A phenylalanine in a loop near the N-terminus marked the binding site on the target, a SnoaL-like polyketide cyclase from Actinomycetota. The starting binder, a 123-residue nanobody, surrounded this ring with its CDR1 and CDR2 loops, while CDR3 lay across a neighboring helix and strand.

Target sequence: MNDHTSPSSPVFGTAAMLVTAFYTDLWNRWDDRAVDSVLAPDFAFRGSLGTQTRGRDEWRRYRDLIRAGSSDFHNEVVALLVDPVVEEGQERAAARLLYTGTHDGTLAGVPASGRRFAYAGGAFFTIGRGQLTSAWVLGDLVGLHAQLNGDI

Starting nanobody: QVQLVESGGGLVQAGGSLRLSCTASGRTSGIYQSAWFRQAPGKERDRVSAISYDGSRIWYHDSVKGRFTISRDNAKNTVYLQMNSLKPEDTAVYYCAAFVPESKNPYDARMYWGQGTQVTVSS

A model of the two together, with the target as the first chain:
């Protein structure tokens, strides 16, 4: 019988702090004051909907576009893994996400429907010098579009 | 809410020592970990050290390992950074940060920051 009574504690370290702040503060609280503390100035981002941005300002505009499509858009971190190997001062992390919200504006190219949605995603992060340097996110766009269009 | 206040910064000659303090107030019983960051003039913020709430896990950036020691006193809600053998390149504003859960979801945690304390190391 395998022992599965691992500690329930959150992952220790800067990567866990930054990834959770990215979602808790920057996304779920729309907190512009935290952007410079969490994101590197040249932050490389690919969002769950496929849009790519470079730097804090482009990322902030993307986040605000998502907010315009779903004012209660919420990122739930379901699982967070931190790579124990630090390579050349860079940490790496991965997260499983659940995205939820109300479709109250144009989102993913679909005009507002008023429908609730929930879709899954996965994200990979790099961390350097106490800030997120990249996030590469892939979302279940097929599932999202089906919900936004009323097909499921 | 958690508030963090740093103290203990100042001007010191190269080779000298300073001890920084970070005192937390508010909802402090839930802190998962605390960390020190620093930001030198014209540079981005860099991670210096981190400590878990029970003190069992500690991390140091290679540039400070062997010179800096992080510790905590949970009775005082205070985290310390003992900085020895200081170099001019350690000159920065030092920020305390705390990682605090916001709900039953352990990954719904928020980072709280202090206002910073200046450390200046003269040659």
């Amino acid at each position: 019988m395998n022992d599965h009574t691992s500690p329930s504690s959150p992952v220790f370290g800067t990567a866990a702090m930054l990834v959770t702040a990215f979602y808790t503060d920057l996304w779920n609280r729309w907190d512009d004051r935290a952007v410079d503390s969490v994101l590197a100035p040249d932050f490389a981002f690919r969002g769950s909907l496929g849009t790519q941005t470079r730097g804090r300002d482009e990322w902030r505009r993307y986040r605000d576009l998502i907010r315009a499509g779903s004012s209660d858009f919420h990122n739930e971190v379901v699982a967070l893994l931190v790579d124990p190997v630090v390579e050349e001062g860079q940490e790496r992390a991965a997260a499983r996400l659940l995205y939820t919200g109300t479709h109250d504006g144009t989102l993913a190219g679909v005009p507002a429907s008023g429908r609730r949605f929930a879709y899954a995603g996965g994200a990979f992060f790099t961390i350097g010098r106490g800030q997120l340097t990249s996030a590469w996110v892939l979302g279940d766009l097929v599932g999202l579009h089906a919900q936004l269009n009323g097909d499921i | 809410q958690v508030q963090l206040v740093e103290s203990g910064g100042g001007l010191v000659q190269a080779g000298g020592s300073l001890r920084l303090s970070c005192t937390a107030s508010g909802r402090t019983s839930g802190i998962y970990q605390s960390a020190w960051f620093r930001q030198a003039p014209g540079k981005e913020r860099d991670r210096v050290s981190a400590i878990s709430y029970d003190g069992s896990r500690i991390w140091y950036h290679d540039s400070v390992k062997g010179r800096f020691t992080i510790s905590r006193d949970n009775a005082k809600n205070t985290v310390y950074l003992q900085m020895n053998s200081l170099k001019p390149e350690d000159t920065a504003v030092y920020y305390c940060a705390a990682f605090v859960p916001e709900s039953k979801n352990p990954y719904d945690a928020r980072m709280y920051w202090g206002q910073g304390t200046q450390v200046t190391v003269s040659s």

All structures and binding outcomes here were computed, not measured. Residues are numbered sequentially along each chain, not by an antibody scheme. Each round modified the best design so far, called the reference, and was compared with it.

## Round 1: Q33I

With Q33I, the binder was predicted to hold the target far less firmly. In CDR1, Gln33 had rested against target Phe12 and Met17 and hydrogen-bonded to the Gly13 backbone. An isoleucine side chain cannot form that bond, but the variant had no reliable placement, leaving the cause uncertain.

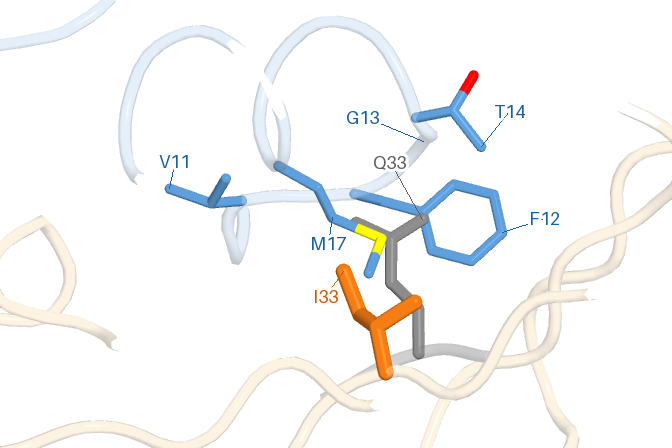
Q33I, with the old side chain in gray, the new one in orange, and target residues including Phe12, Gly13 and Met17 in blue. Throughout, dashed lines are the polar contacts of just the one model drawn; the text goes by what most predictions agree on, which may be fewer bonds.

## Round 2: Y53G

In predicted binding, Y53G made the binder inferior to the reference. Tyr53 in CDR2 had no consistent target contact, so contacts did not explain the decline. Glycine may have loosened the loop.

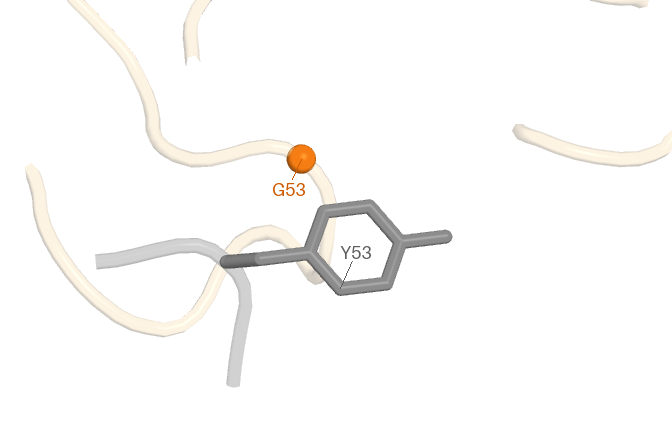
Y53G, with no target residue near enough to be drawn.

## Round 3: P106W

P106W was computed to be strongly unfavorable for binding. Pro106 in CDR3 had only grazed target Pro10. Exchanging a small, rigid ring for a bulky indole may have reshaped the loop or crowded the interface.

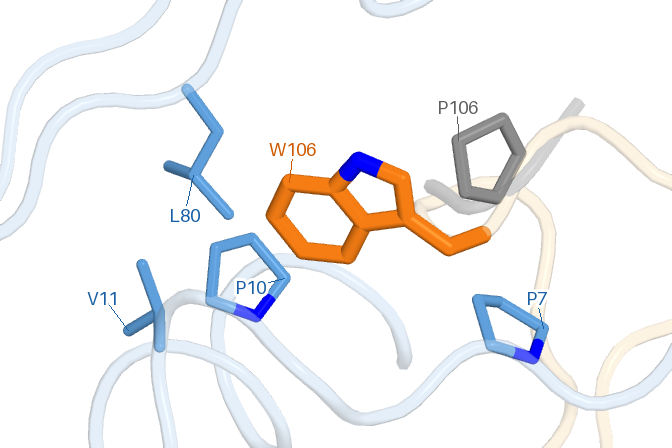
P106W near target Pro7, Pro10, Val11 and Leu80.

## Round 4: G30A, Q33I and Y53G

When G30A, Q33I and Y53G were modeled together, the complex was greatly destabilized. Of the replaced residues, only Gln33 had steadily contacted the target. Two of these substitutions had already lost individually, and combining them with alanine in CDR1 brought no rescue.

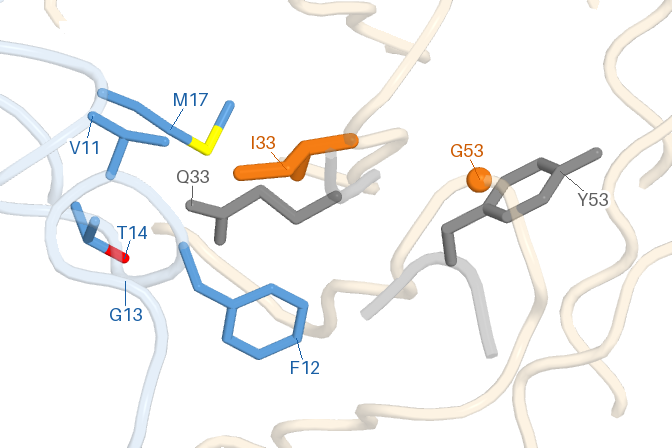
Q33I and Y53G, with target Phe12, Gly13 and Met17.

## Round 5: F99A, E102P and Y107R

With F99A, E102P and Y107R, the binder's predicted hold was far weaker. In CDR3, Phe99 had covered target Ala16, Met17 and Thr20, Glu102 had formed a salt bridge with target Arg29, and Tyr107 had lain along the target strand from Val77 to Leu80. The substitutions removed both aromatic rings and the acid, so none could be blamed alone.

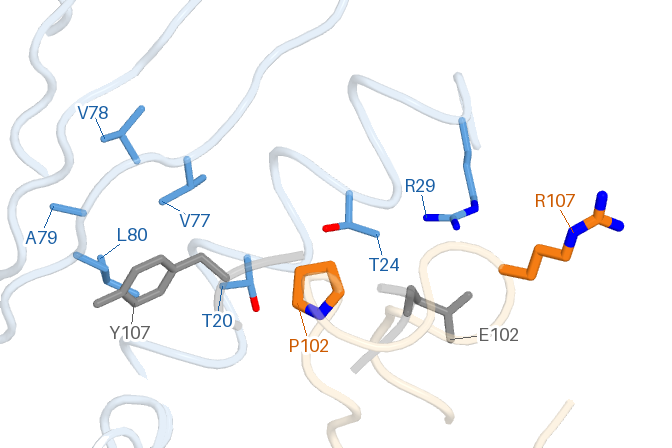
Y107R and E102P overlaid on the reference pose, near target Arg29 and Val77 to Leu80.

## Round 6: E102Y

E102Y left the binder far inferior to the reference in computed binding. Tyrosine lacks the negative charge that had paired Glu102 with target Arg29. Losing that salt bridge was a plausible cause, although no dependable complex emerged to confirm it.

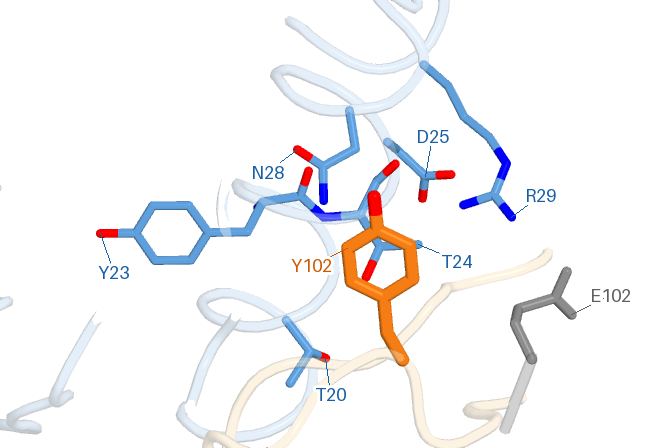
E102Y overlaid on the reference pose, near target Thr24, Asp25 and Arg29.

## Round 7: S52Y, R57Y and R110H

Together, S52Y, R57Y and R110H were predicted to be highly unfavorable for binding. Ser52 and Arg57 in CDR2 had flanked target Phe12, where two tyrosines may have been too bulky. In CDR3, a mostly neutral histidine would also forfeit the salt bridge from Arg110 to target Asp25. These effects could not be separated.

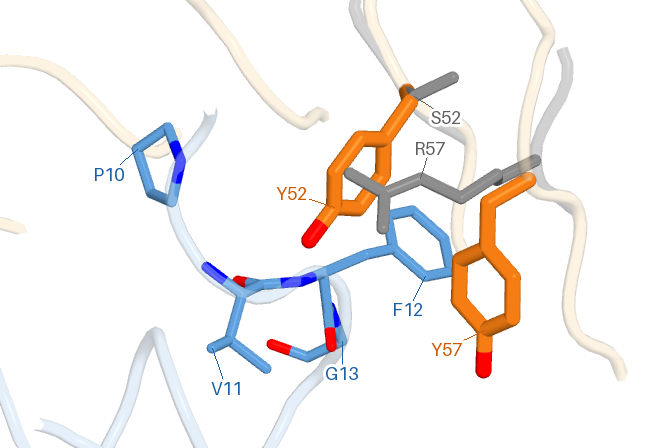
R57Y and S52Y overlaid on the reference pose, beside target Pro10 to Gly13.

## Round 8: G30A and Q33I

When G30A and Q33I were modeled, the complex was sharply destabilized. As with Q33I alone, the binder found no convincing position on the target. Adding a methyl group at binder position 30 evidently did not compensate.

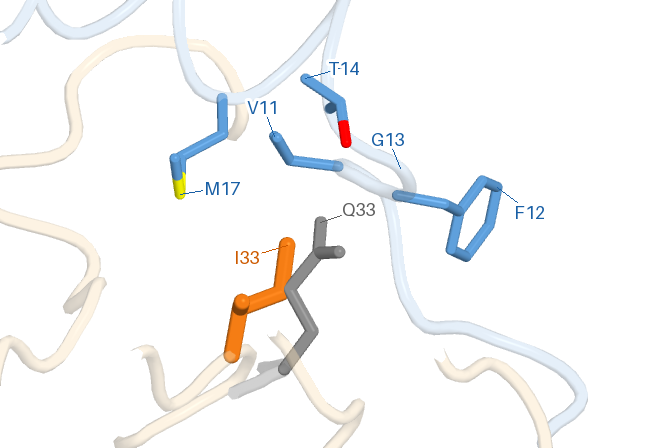
Q33I beside target Phe12, Gly13 and Met17.

## Round 9: I51V, Y107H and R110K

With I51V, Y107H and R110K, the binder was expected to grip the target much less firmly. Ile51 in CDR2 had only brushed target Phe12, and lysine preserved the charge of Arg110. The smaller, more polar histidine may have suited the target's hydrophobic strand poorly, but its effect was not isolated.

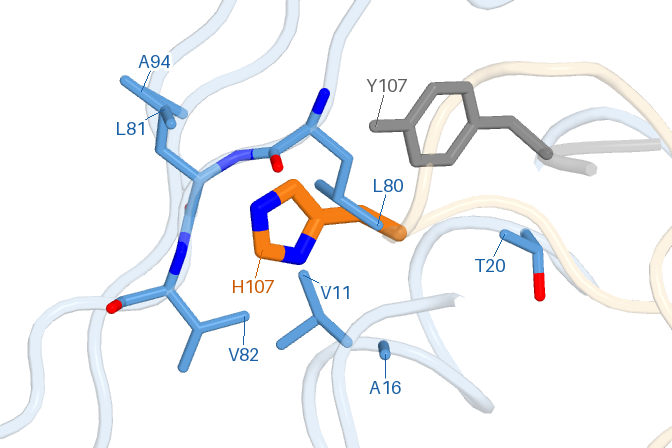
Y107H overlaid on the reference pose, near target Val11, Leu80 and Val82.

## Round 10: G30A and Y53G

G30A with Y53G placed the binder below the reference in predicted binding. Neither original residue had a steady target contact to lose. The outcome resembled that of Y53G alone, and the starting design remained the reference.

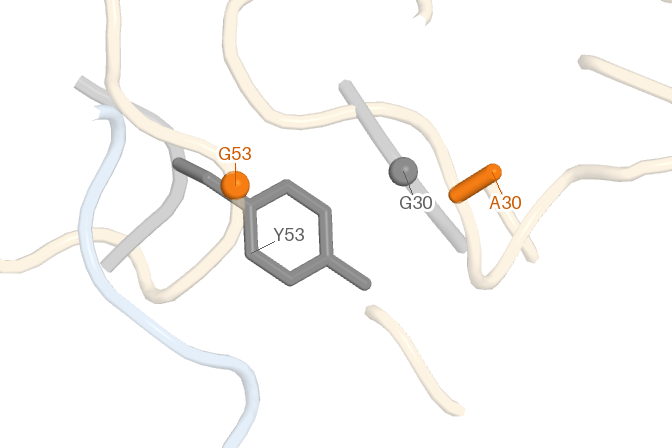
Y53G and G30A, with no target residue close enough to appear.

## Round 11: G30A, Q33I and F99L

The combination of G30A, Q33I and F99L was predicted to be strongly favorable for binding and became the reference. Ala30 made no steady contact. Ile33 lay against target Phe12 and Met17 without the Gly13 hydrogen bond, while Leu99 kept target Met17 and Thr20 but lost Ala16. Elsewhere, framework Arg47 gained hydrogen bonds to the target backbone at Gly128 and Arg129.

Only F99L distinguished this variant from that of round 8, so leucine made the difference in this background, though it was never tried alone. Binder positions 33 and 99 both touched target Met17, suggesting that their shapes had to fit together around it.

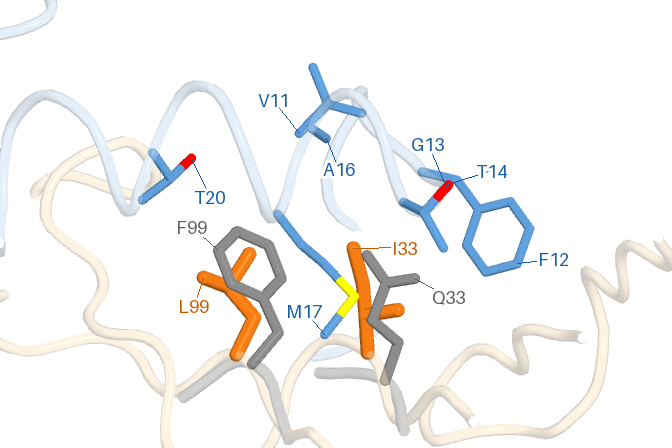
Q33I and F99L with target Phe12, Ala16, Met17 and Thr20.

## Round 12: Y107I

When Y107I was modeled, the complex was severely destabilized. Tyr107 had spanned target Pro10 and Val77 to Leu80. Isoleucine is hydrophobic but short and branched, so this surface probably called for tyrosine's reach and flat face.

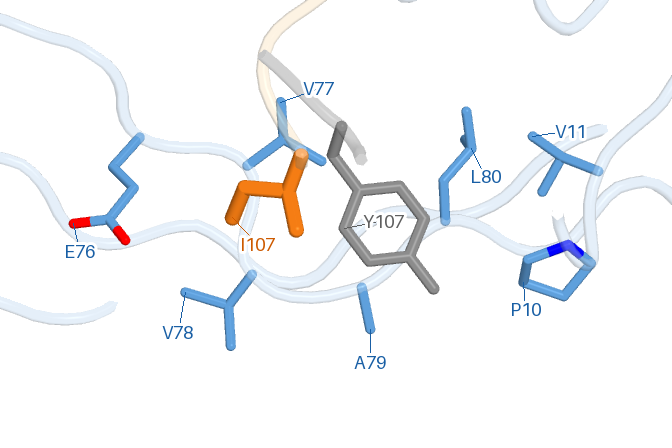
Y107I overlaid on the reference pose, near target Pro10 and Val77 to Leu80.

## Round 13: R110S

With R110S, the binder was predicted to hold the target more firmly, and the substitution was carried forward. Arg110 had formed a salt bridge with target Asp25 but also sat against the positively charged target Arg29. Serine hydrogen-bonded to both, presumably relieving the repulsion while keeping a polar link.

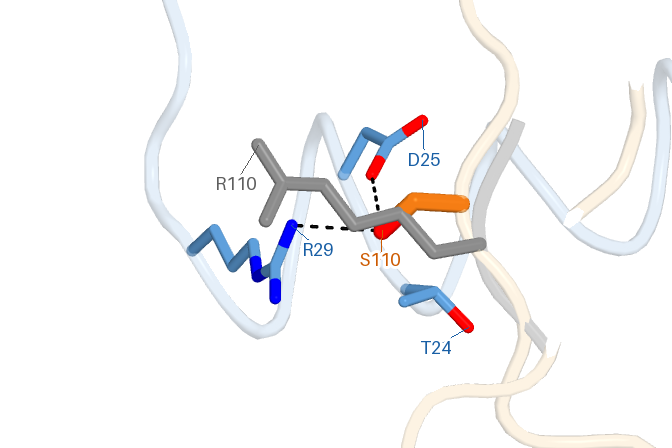
R110S with target Thr24, Asp25 and Arg29.

## Round 14: I33E and A50D

In modeled binding, I33E with A50D made the binder far inferior to the reference. Glu33 kept its packing and restored the hydrogen bond to target Gly13, but Asp50 in CDR2 lost alanine's contact with target Phe12. Framework Arg45 also lost its backbone bond to target Gly130. Placing two acids beside a hydrophobic patch probably cost more than new hydrogen bonds returned.

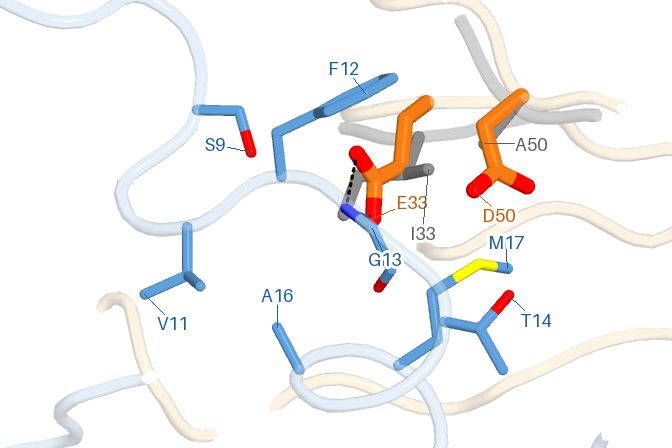
I33E and A50D with target Phe12, Gly13, Thr14 and Met17.

## Round 15: A35P and I58L

A35P with I58L was computed to be very unfavorable for binding. Pro35 in CDR1 still touched target Met17, while Leu58 in CDR2 lost a marginal contact with target Phe12. The binder shifted, giving up framework contacts with target Thr14, Arg129 and Gly130. Proline may have distorted the backbone, though neither substitution was tested separately.

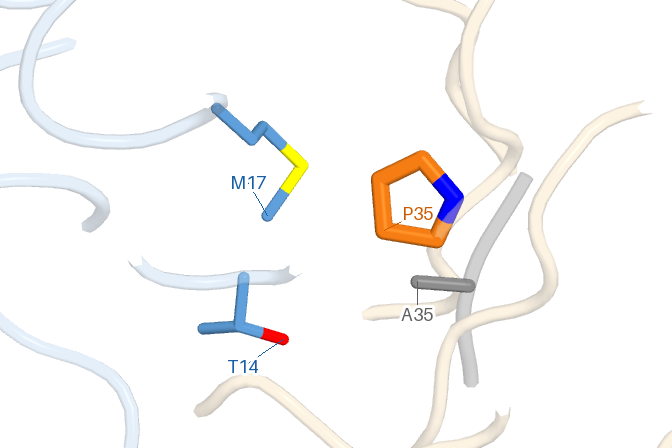
A35P beside target Thr14 and Met17.

## Round 16: Y107D

When Y107D was modeled, the complex became far less stable and had no well-defined arrangement. Aspartate is short and charged, and was likely a poor match for the nonpolar target strand that Tyr107 had covered.

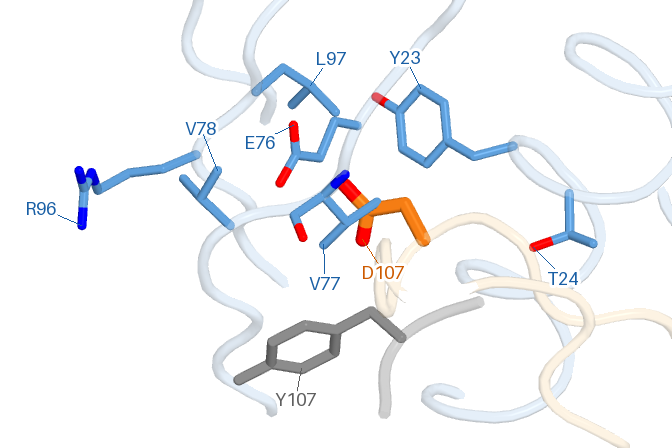
Y107D overlaid on the reference pose, near target Glu76, Val77 and Val78.

## Round 17: I33M and R57K

With I33M and R57K, the binder had a firmer predicted hold, and both substitutions were retained. Met33 touched target Gly13 as well as Phe12 and Met17, and Lys57 preserved arginine's contact with Phe12. Binder Tyr32 gained contact with target Pro7, and binder Asp108 a hydrogen bond to target Thr24. Flexible methionine may have fitted the surface better, but the gain belonged to the pair.

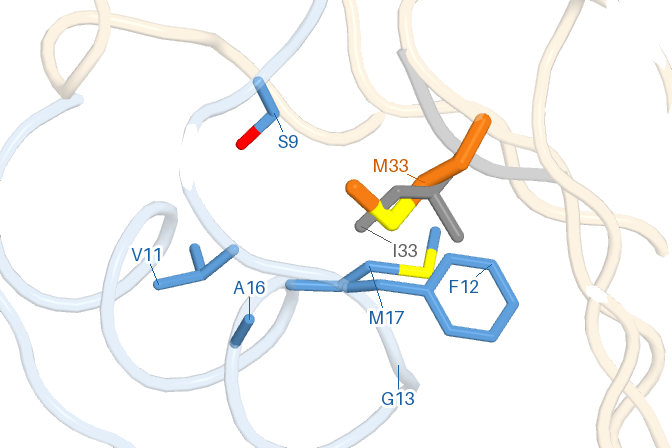
I33M with target Phe12, Gly13 and Met17.

## Round 18: A35R

A35R left the binder far behind the reference in predicted binding. Ala35 had sat directly against target Met17, where there was probably little room for a long, charged side chain.

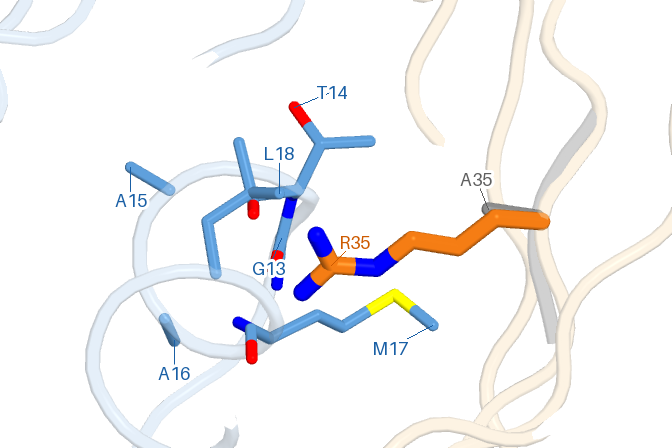
A35R overlaid on the reference pose, near target Thr14, Met17 and Leu18.

## The final design and the target's preferences

The best design came from round 17. It carried G30A, Q33M, R57K, F99L and R110S and was predicted to bind far better than the starting nanobody.

Final sequence: QVQLVESGGGLVQAGGSLRLSCTASGRTSAIYMSAWFRQAPGKERDRVSAISYDGSKIWYHDSVKGRFTISRDNAKNTVYLQMNSLKPEDTAVYYCAALVPESKNPYDASMYWGQGTQVTVSS

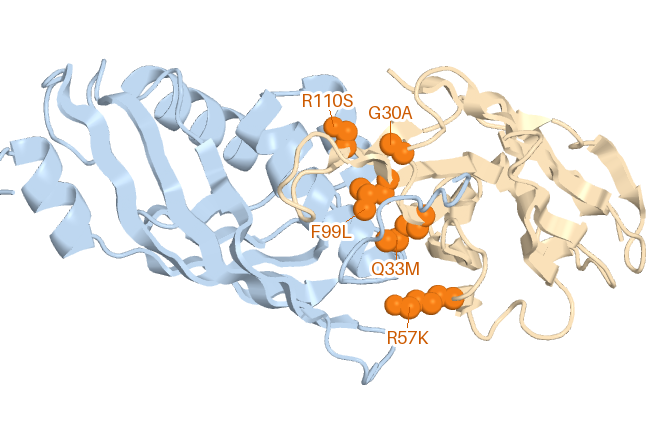
The final complex, with the target in pale blue, the binder in pale orange, and side chains that differ from the start as orange spheres.

The predictions favored a closely fitted, largely nonpolar surface around target Phe12 and Met17. The binder supplied it with Met33 and Leu99, small residues at 35, 50 and 52, and the unchanged Trp59 and Met111. Along the target strand from Val77 to Leu80, they favored tyrosine at binder position 107 over every replacement tried.

Near target Asp25 and Arg29, the preferred arrangement was an acid at binder position 102 and a small, neutral hydrogen-bonding residue at 110. Framework Phe37, Arg45, Asp46 and Arg47 engaged the target loop from Gly128 to Gly130, although they were never varied.

The predictions argued against adding acids or large side chains around target Phe12, and against proline or arginine at binder position 35, glycine at 53 and tryptophan at 106, with some of this evidence coming only from combined substitutions. They also favored choosing positions 33 and 99 together, since isoleucine at 33 fared poorly alongside Phe99 and well alongside Leu99.